The target was a SiaC family regulatory phosphoprotein domain-containing protein from Bacteroidota.

Target sequence, possibly a single domain: MKELIIDKTNSTPSVEFSAETGHLKIDGRSIPENPGDFFERLLDWIDQYYKNPAEVTRFDLNLEYVNSGSSKYLLGIFRILKRKQDEGYKCIINWYYEEDDEAIFSLGEHYKTSVRLPFNLIEYIQ

Starting nanobody (VHH), numbered sequentially along the chain: QVQLVESGGGLVQAEGSLRLSCLVSGDVTDFLFMGWYRQAPGKQREFVARINGLGTIKYADSVRGRFTISKDNSKKTLYLQMGSLQPEDTAVYYCRLLYDDDYWGQGTQVTVSS

Folding the sequences together gives this model.
């Protein structure tokens, strides 16, 4: 299947999803006015991807700002990944945050405790 | 606990119509989307239609103009009105709810005879 590549905008992150490698990347800020228009494209790709996924799926998220609509869609994606892991499809979540970004760190902690997946909170220093 | 129960499937002649229902049990508020998927024998499950929490509707190209998705909040029921049915629409139809988890119903069989 084809990669999903979406360019970053002022309100939506960049997306690079590779079925061949199982590497799923989201990078930037997510404050869209209509989160469904953005995230449903990702959900559709993920549904198709799991028909023949890579041996291990690695989902890397490096987000600066996340509005409430985006945060709900991200949780929905993690719930889908959890169902797929229960079916035997391995997944690892890497949640990146800057050292002093308490909002992004706290959101990552919330996801880690809410979803029973391998979920790494990864601090980086600029 | 949320459960989804589909009904309304059956045998129908080509060009006929059916209405599928999906009863949602449980306390559901602020969902992401509800939708219909189908799986024909020997094929992978495919998207048919969905409605999101804001009311935005999307259809698969293969059913656009023939199928209508709707929701009745008072009856906690998602509908799929299927018109101009063809043998290629023969499948098990599943209701899906993405909410605090990813919920699927058990499916209802639709068979379209030529």
């Amino acid at each position: 299947m084809k990669e999903l590549i979406i360019d970053k905008t002022n309100s939506t992150p960049s997306v690079e999803f590779s079925a061949e490698t199982g590497h799923l990347k989201i990078d930037g800020r997510s404050i869209p006015e209509n989160p469904g228009d953005f995230f449903e494209r990702l959900l559709d790709w993920i549904d198709q991807y799991y028909k023949n996924p890579a041996e291990v799926t690695r989902f890397d998220l490096n987000l600066e700002y996340v509005n409430s609509g985006s945060s709900k869609y991200l949780l929905g994606i993690f719930r889908i990944l959890k169902r797929k892991q229960d079916e035997g499809y391995k997944c690892i979540i890497n949640w990146y945050y800057e050292e002093d970004d308490e909002a992004i760190f706290s959101l990552g902690e919330h996801y880690k405790t809410s979803v029973r997946l391998p979920f790494n909170l990864i601090e980086y220093i600029q | 606990q949320v459960q989804l129960v589909e009904s309304g499937g059956g045998l129908v002649q080509a060009e006929g119509s059916l209405r599928l229902s999906c009863l949602v049990s449980g306390d559901v508020t602020d969902f992401l989307f509800m939708g219909w998927y189908r799986q024909a024998p020997g094929k992978q499950r495919e998207f048919v239609a969905r409605i999101n929490g804001l009311g935005t509707i999307k259809y698969a190209d293969s059913v656009r103009g023939r199928f209508t998705i709707s929701k009745d909040n008072s009856k906690k029921t998602l509908y799929l009105q299927m018109g101009s049915l063809q043998p290629e629409d023969t499948a098990v139809y599943y209701c899906r709810l993405l909410y605090d988890d990813d919920y699927w119903g058990q499916g209802t069989q639709v068979t379209v005879s030529s």

All structures and effects on binding were computed rather than measured, with each outcome reflecting how a structure prediction model judged the interface.

The first variant combined Phe33Trp in the binder's CDR1 with Leu98Phe in CDR3, and it ranked worse than the starting nanobody, which remained the working design. Phe33 had only grazed the target's Leu43, whereas tryptophan lay against the target's Glu40. Phe98 kept the leucine's contacts with target Leu43, Gly76 and Ile80 and added Tyr73 and Ile77. However, the binder shifted, separating its Leu32 from target Lys72, its Arg45 from target Lys51 and its Lys58 from target Asp44. The larger rings may have gained local contact at the expense of the overall fit.

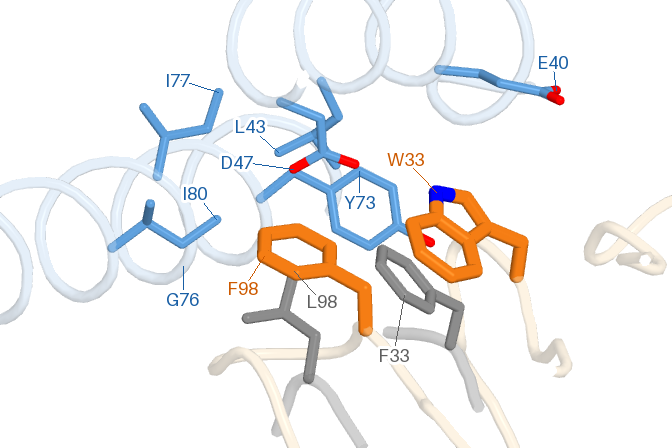
Leu98Phe and Phe33Trp near target Glu40, Leu43, Tyr73, Gly76, Ile77 and Ile80, with old side chains in gray, new ones in orange and target residues in blue. Dashes in these pictures mark polar contacts in a single prediction; some don't hold up in repeat predictions, and the text doesn't count them.

Phe31Trp, in CDR1, left the ranking about where it was and was not kept. Neither ring made a lasting contact with the target, which probably explains why the extra bulk mattered so little.

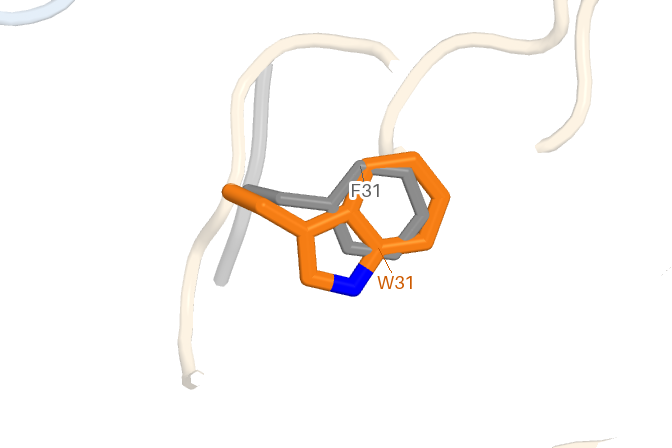
Phe31Trp, with no target residue near enough to be drawn.

Lys58Arg in CDR2, together with Asp100Glu in CDR3, came out behind in the prediction. Lys58 had formed a salt bridge with the target's Asp44, while arginine merely brushed the target's Glu40. Position 100 kept its backbone hydrogen bond to target Arg79. The lost bridge seemed the likelier cause, although the replacements were not tested apart. Preserving a charge did not guarantee preserving its partner.

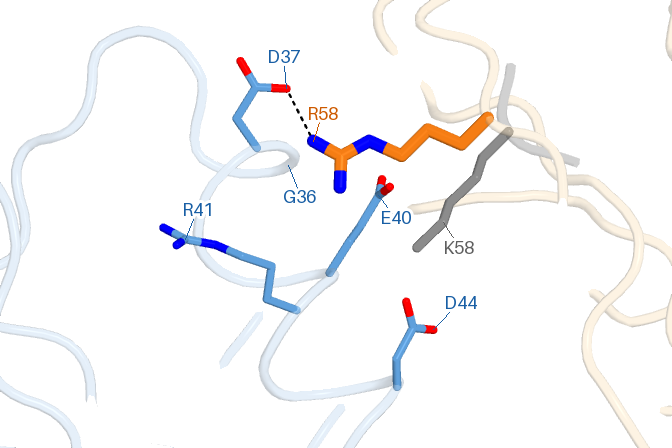
Lys58Arg beside target Asp37, Glu40, Arg41 and Asp44.

The CDR1 replacement Leu32Phe produced a large predicted loss. Leucine had rested against the target's Lys72 and Tyr73, and with phenylalanine the binder could no longer be placed reliably. Both side chains are hydrophobic, so the difficulty was plausibly one of shape, with a broad, rigid ring fitting poorly where a smaller branched chain had sat.

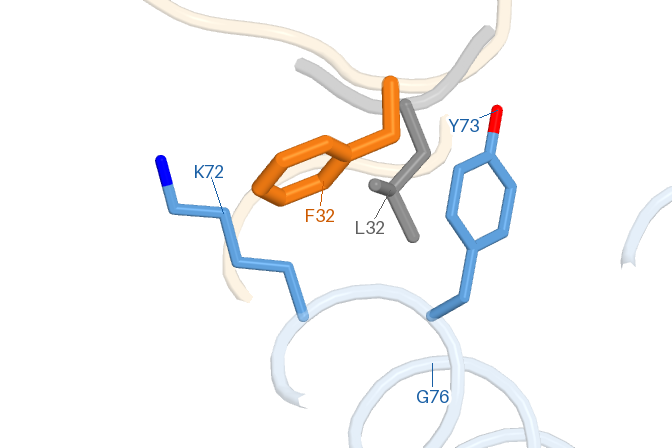
Leu32Phe laid onto the working design's pose, beside target Lys72, Tyr73 and Gly76.

With Arg50His in CDR2, the design ranked far worse. Arginine had lain along the target's Glu40 and formed salt bridges with both it and Asp44, but the variant had no dependable binding position. Histidine is shorter and mostly uncharged at neutral pH, so it probably could not serve this acidic patch in the same way.

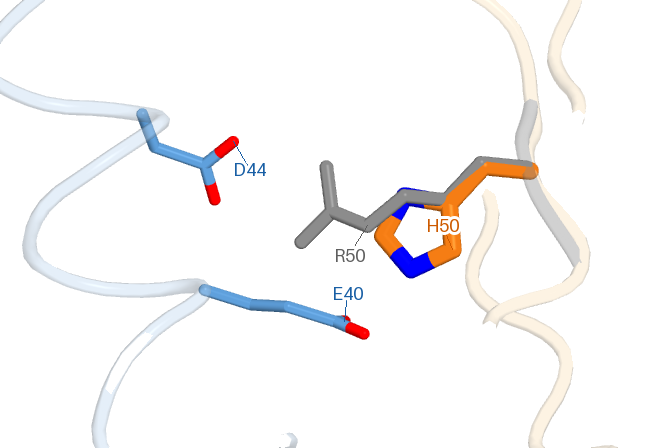
Arg50His overlaid on the working design's pose, facing target Glu40 and Asp44.

Pairing Asp30Leu in CDR1 with Asp100Ser in CDR3 also brought a large predicted loss. Asp30 had made a salt bridge to target Lys72, and Asp100 a backbone hydrogen bond to target Arg79. The new complex was too uncertain for its contacts to be read. Removing negative charges near basic target residues may have hurt, but the effect could not be assigned to either replacement.

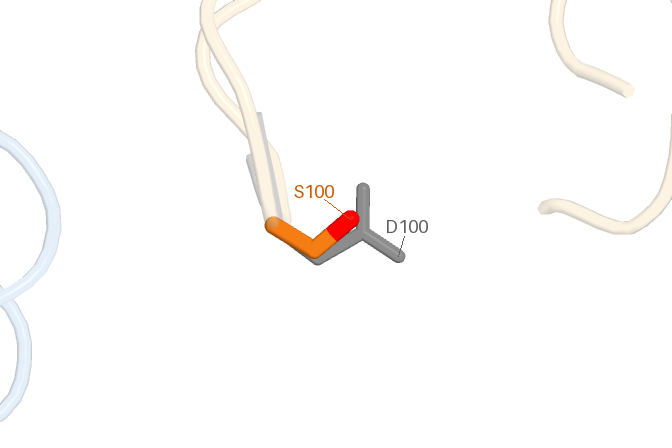
Asp100Ser on the working design's pose, with no target residue close enough to show.

Arg96Asp, in CDR3, came out far behind in the prediction. Arginine had formed a salt bridge with the target's Asp47, and no convincing placement emerged after the charge was reversed. A reasonable inference was that the new carboxylate and that of the target repelled each other.

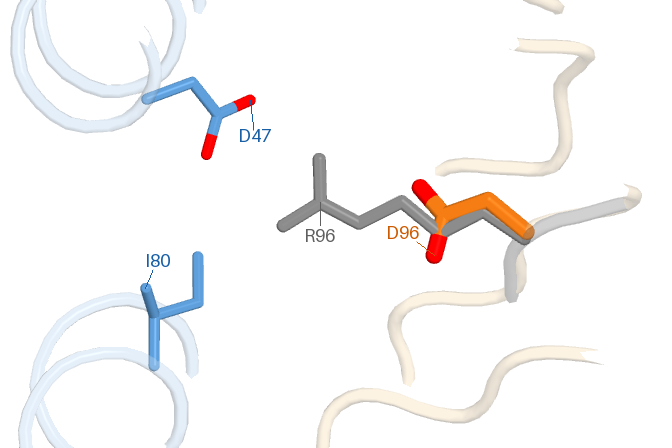
Arg96Asp superimposed on the working design's pose, near target Asp47 and Ile80.

A variant carrying Leu98Glu and Asp102Ala, both in CDR3, ranked far worse. Leu98 had occupied a nonpolar patch formed by target Leu43, Gly76 and Ile80. Asp102 had touched target Ile80 and held target Arg83 through a salt bridge and a backbone hydrogen bond. The variant's position on the target was unresolved. Burying a charge in a greasy patch and removing the partner of an arginine could each have been costly.

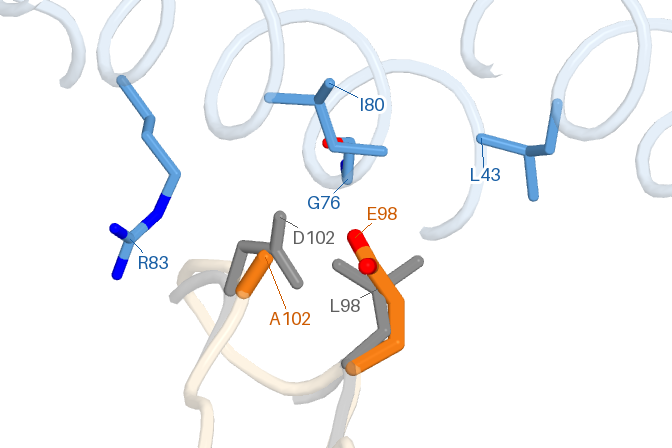
Leu98Glu and Asp102Ala laid onto the working design's pose, with target Leu43, Gly76, Ile80 and Arg83.

Asn52Arg in CDR2 and Asp102Tyr in CDR3 together gave a large predicted loss. Asn52 had been hydrogen bonded to target Glu40, and Asp102 paired with target Arg83, but the variant yielded no trustworthy arrangement. Arginine might suit an acidic neighbor in charge yet be too long for the space, and tyrosine lacks the charge for a salt bridge. Either could have been responsible.

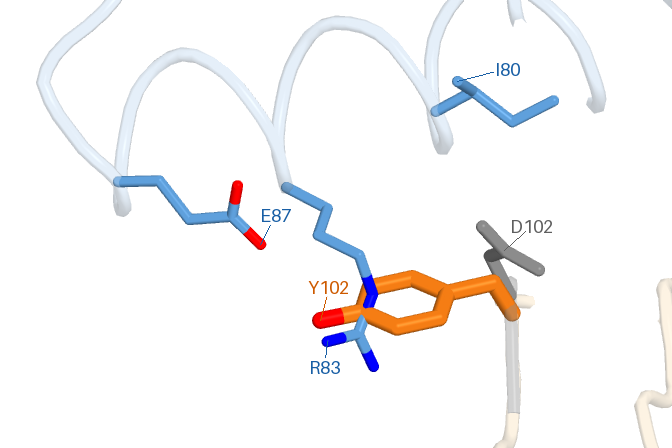
Asp102Tyr overlaid on the working design's pose, near target Ile80, Arg83 and Glu87.

Leu54Gly in CDR2 and Asp102Glu in CDR3 together ranked far better, and both entered the working design. Leu54 had only skimmed the target's Asn34, and glycine made no persistent contact. Glu102 retained everything aspartate had done at target Ile80 and Arg83. Elsewhere, binder Leu32 gained a backbone hydrogen bond to target Tyr73 and binder Phe33 settled against target Glu40, while binder Leu98 lost touch with target Ile80. A more flexible CDR2 or a longer acidic side chain may have let the binder seat itself better. The contacts at the replaced positions did not explain so large a change, and neither replacement could be credited alone.

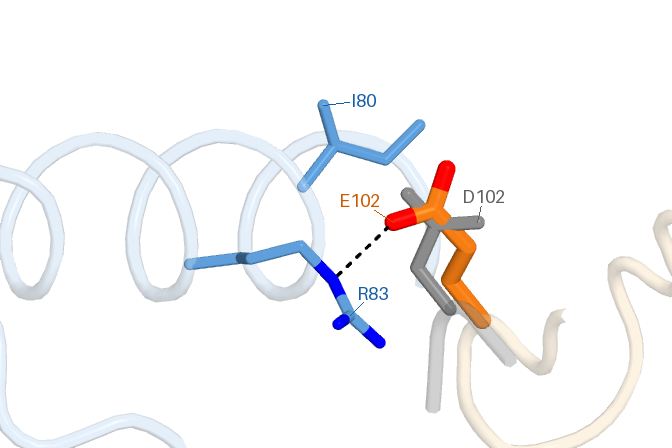
Asp102Glu beside target Ile80 and Arg83.

Made on this new working design, Glu102Tyr fell far behind in the prediction. Glutamate had supplied the salt bridge to target Arg83, and with tyrosine the model found no reliable way to seat the binder. As a single replacement, this gave more direct evidence that the position favored an acid over a bulky neutral ring.

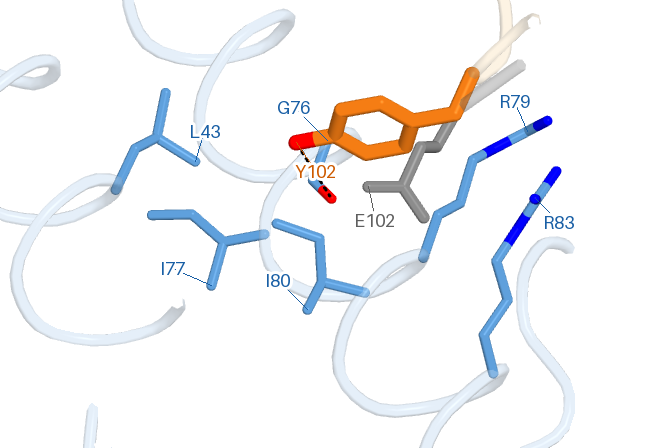
Glu102Tyr with target residues including Arg79, Ile80 and Arg83.

Combining Arg50Gln in CDR2 with Asp101Thr in CDR3 led to a large predicted loss. Arg50 had bridged target Glu40 and Asp44, and Asp101 had leaned on target Arg79. The variant's contacts could not be established. Both replacements removed a charge next to an opposite charge on the target. The result agreed with Arg50His in suggesting a need for arginine, though Asp101Thr may have contributed.

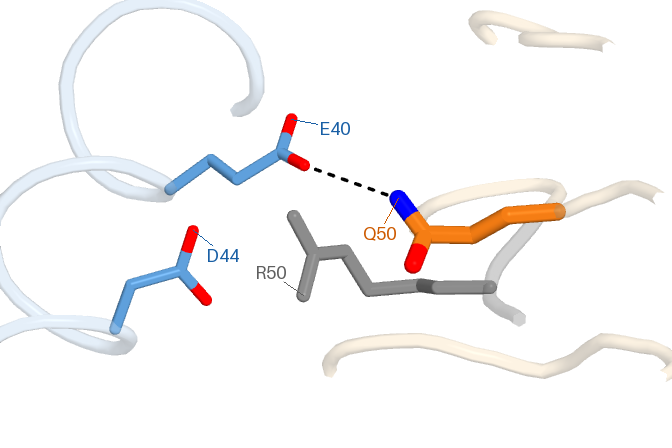
Arg50Gln opposite target Glu40 and Asp44.

Leu32Tyr, in CDR1, ranked far worse. In the working design, leucine lay against target Lys72 and Tyr73 and made a backbone hydrogen bond to the latter. Tyrosine, like phenylalanine before it, left the binder without a well-defined position. The agreement strengthened the inference that this site had little room for an aromatic ring.

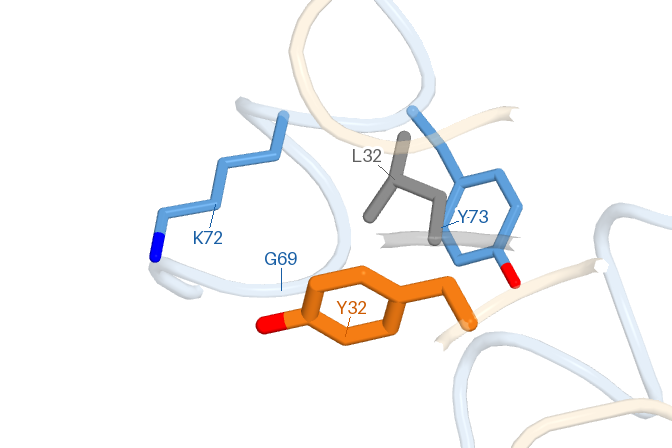
Leu32Tyr near target Gly69, Lys72 and Tyr73.

When Asn52Arg was joined by Glu102Lys, the variant came out far behind in the prediction. Asn52 had touched and hydrogen bonded to target Glu40, while Glu102 had paired with target Arg83. No credible complex was predicted afterward. Lysine would have faced that arginine with a like charge, a plausible source of repulsion. Asn52Arg had again been accompanied by loss of the acid at position 102, so its own effect remained unknown.

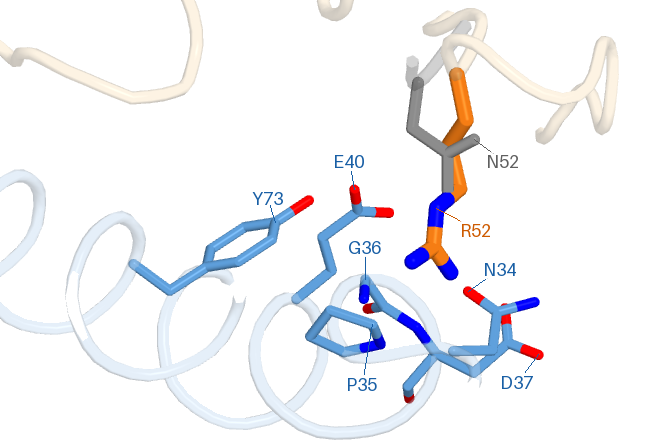
Asn52Arg superimposed on the working design's pose, among target Gly36, Asp37, Glu40 and Tyr73.

Arg96His, in CDR3, brought a predicted gain and was carried into the working design. The salt bridge to target Asp47 disappeared, and histidine made no stable target contact of its own. Instead, the binder's framework residue Tyr37 formed a hydrogen bond to that aspartate, binder Phe33 reached target Tyr73, and binder Asn52 met target Gly36. In exchange, binder Arg45 lost its backbone hydrogen bond to target Lys51, and binder Glu102 lost its contact with target Ile80 and its backbone hydrogen bond to target Arg83. The shorter side chain may have allowed its neighbors to fit more closely. Since the bridge proved dispensable, the earlier loss with Arg96Asp more likely came from introducing an acid than from removing arginine.

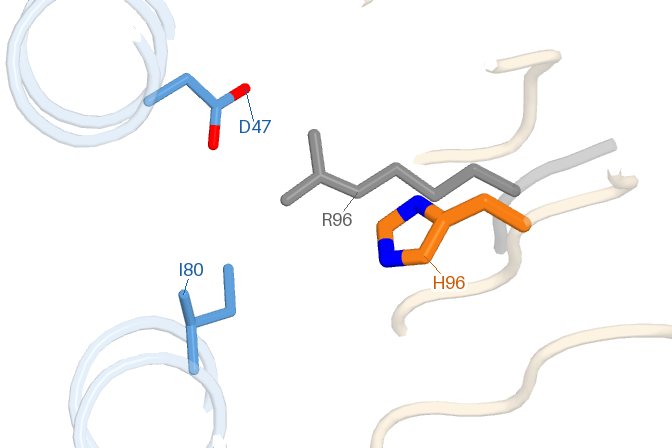
Arg96His near target Asp47 and Ile80.

Thr56Asp in CDR2, combined with Leu98Lys in CDR3, ranked far worse. Thr56 had been hydrogen bonded to target Asp37, and Leu98 had rested on target Gly76 and Ile80, but the variant could not be located on the target with any certainty. Aspartate would have faced another acid, and lysine, like glutamate earlier, would have put a charge against a nonpolar patch. Either mismatch might account for the result.

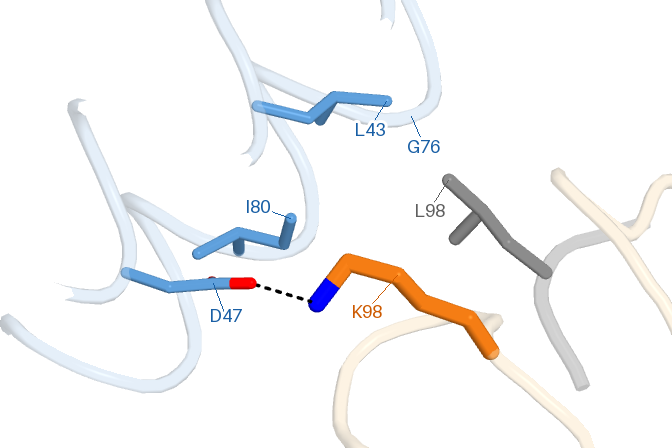
Leu98Lys near target Leu43, Asp47, Gly76 and Ile80.

Asp100Asn, in CDR3, came out roughly level with the working design and was not adopted. Asparagine preserved the backbone hydrogen bond to target Arg79, consistent with an interaction that did not depend on the side chain's charge. Losing this particular charge was therefore an unlikely explanation for the earlier result with Asp30Leu and Asp100Ser.

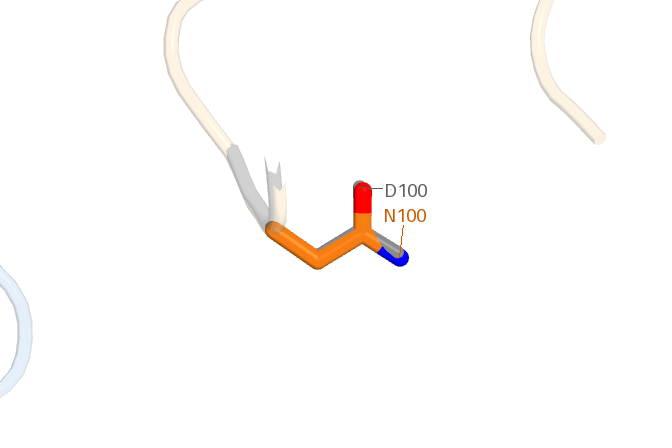
Asp100Asn, with no target residue close enough to appear.

The best design overall carried Leu54Gly, Arg96His and Asp102Glu. It ranked far better than the starting nanobody, and its interface was predicted with confidence.

Final sequence: QVQLVESGGGLVQAEGSLRLSCLVSGDVTDFLFMGWYRQAPGKQREFVARINGGGTIKYADSVRGRFTISKDNSKKTLYLQMGSLQPEDTAVYYCHLLYDDEYWGQGTQVTVSS

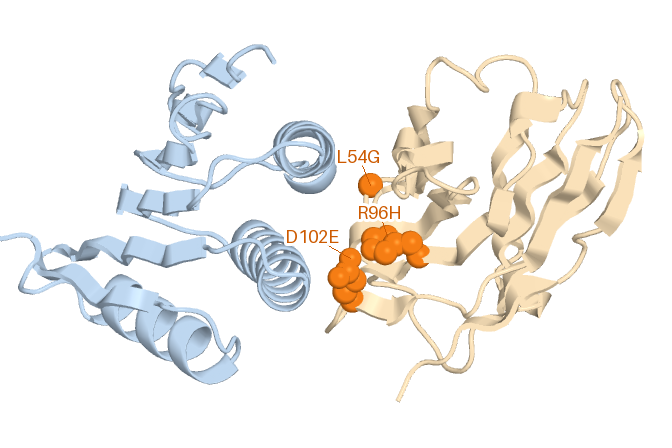
The whole final complex, with the target in pale blue, the binder in pale orange and the side chains that differ from the start as orange spheres.

Against this target, the predictions favored a binder that matched an acidic helical face, a basic one and the nonpolar patch between them. On the acidic face, binder Arg50 bridged target Glu40, Asp44 and Asp47, and binder Lys58 paired with target Asp44, while the binder's neutral polar Tyr37, Asn52 and Thr56 supplied hydrogen bonds. On the basic face, the preference was for an acid at binder position 102 opposite target Arg83, supported by binder Trp104 against the same arginine and binder Asp101 at target Arg79. Hydrophobic side chains completed the modelled fit, with binder Leu32 and Phe33 around target Tyr73 and binder Leu98 on target Gly76 and Ile80.

Single replacements argued against aromatic rings at binder position 32, histidine at 50, aspartate at 96 and tyrosine at 102. Paired replacements suggested, less firmly, avoiding a charge at 98, an acid at 56, arginine at 58 and larger side chains at 33 and 98. Tryptophan at 31 and asparagine at 100 made little difference. At 96 the predictions preferred histidine to arginine even at the cost of a salt bridge, which suggested that the fit of the whole interface could outweigh an individual charge pair.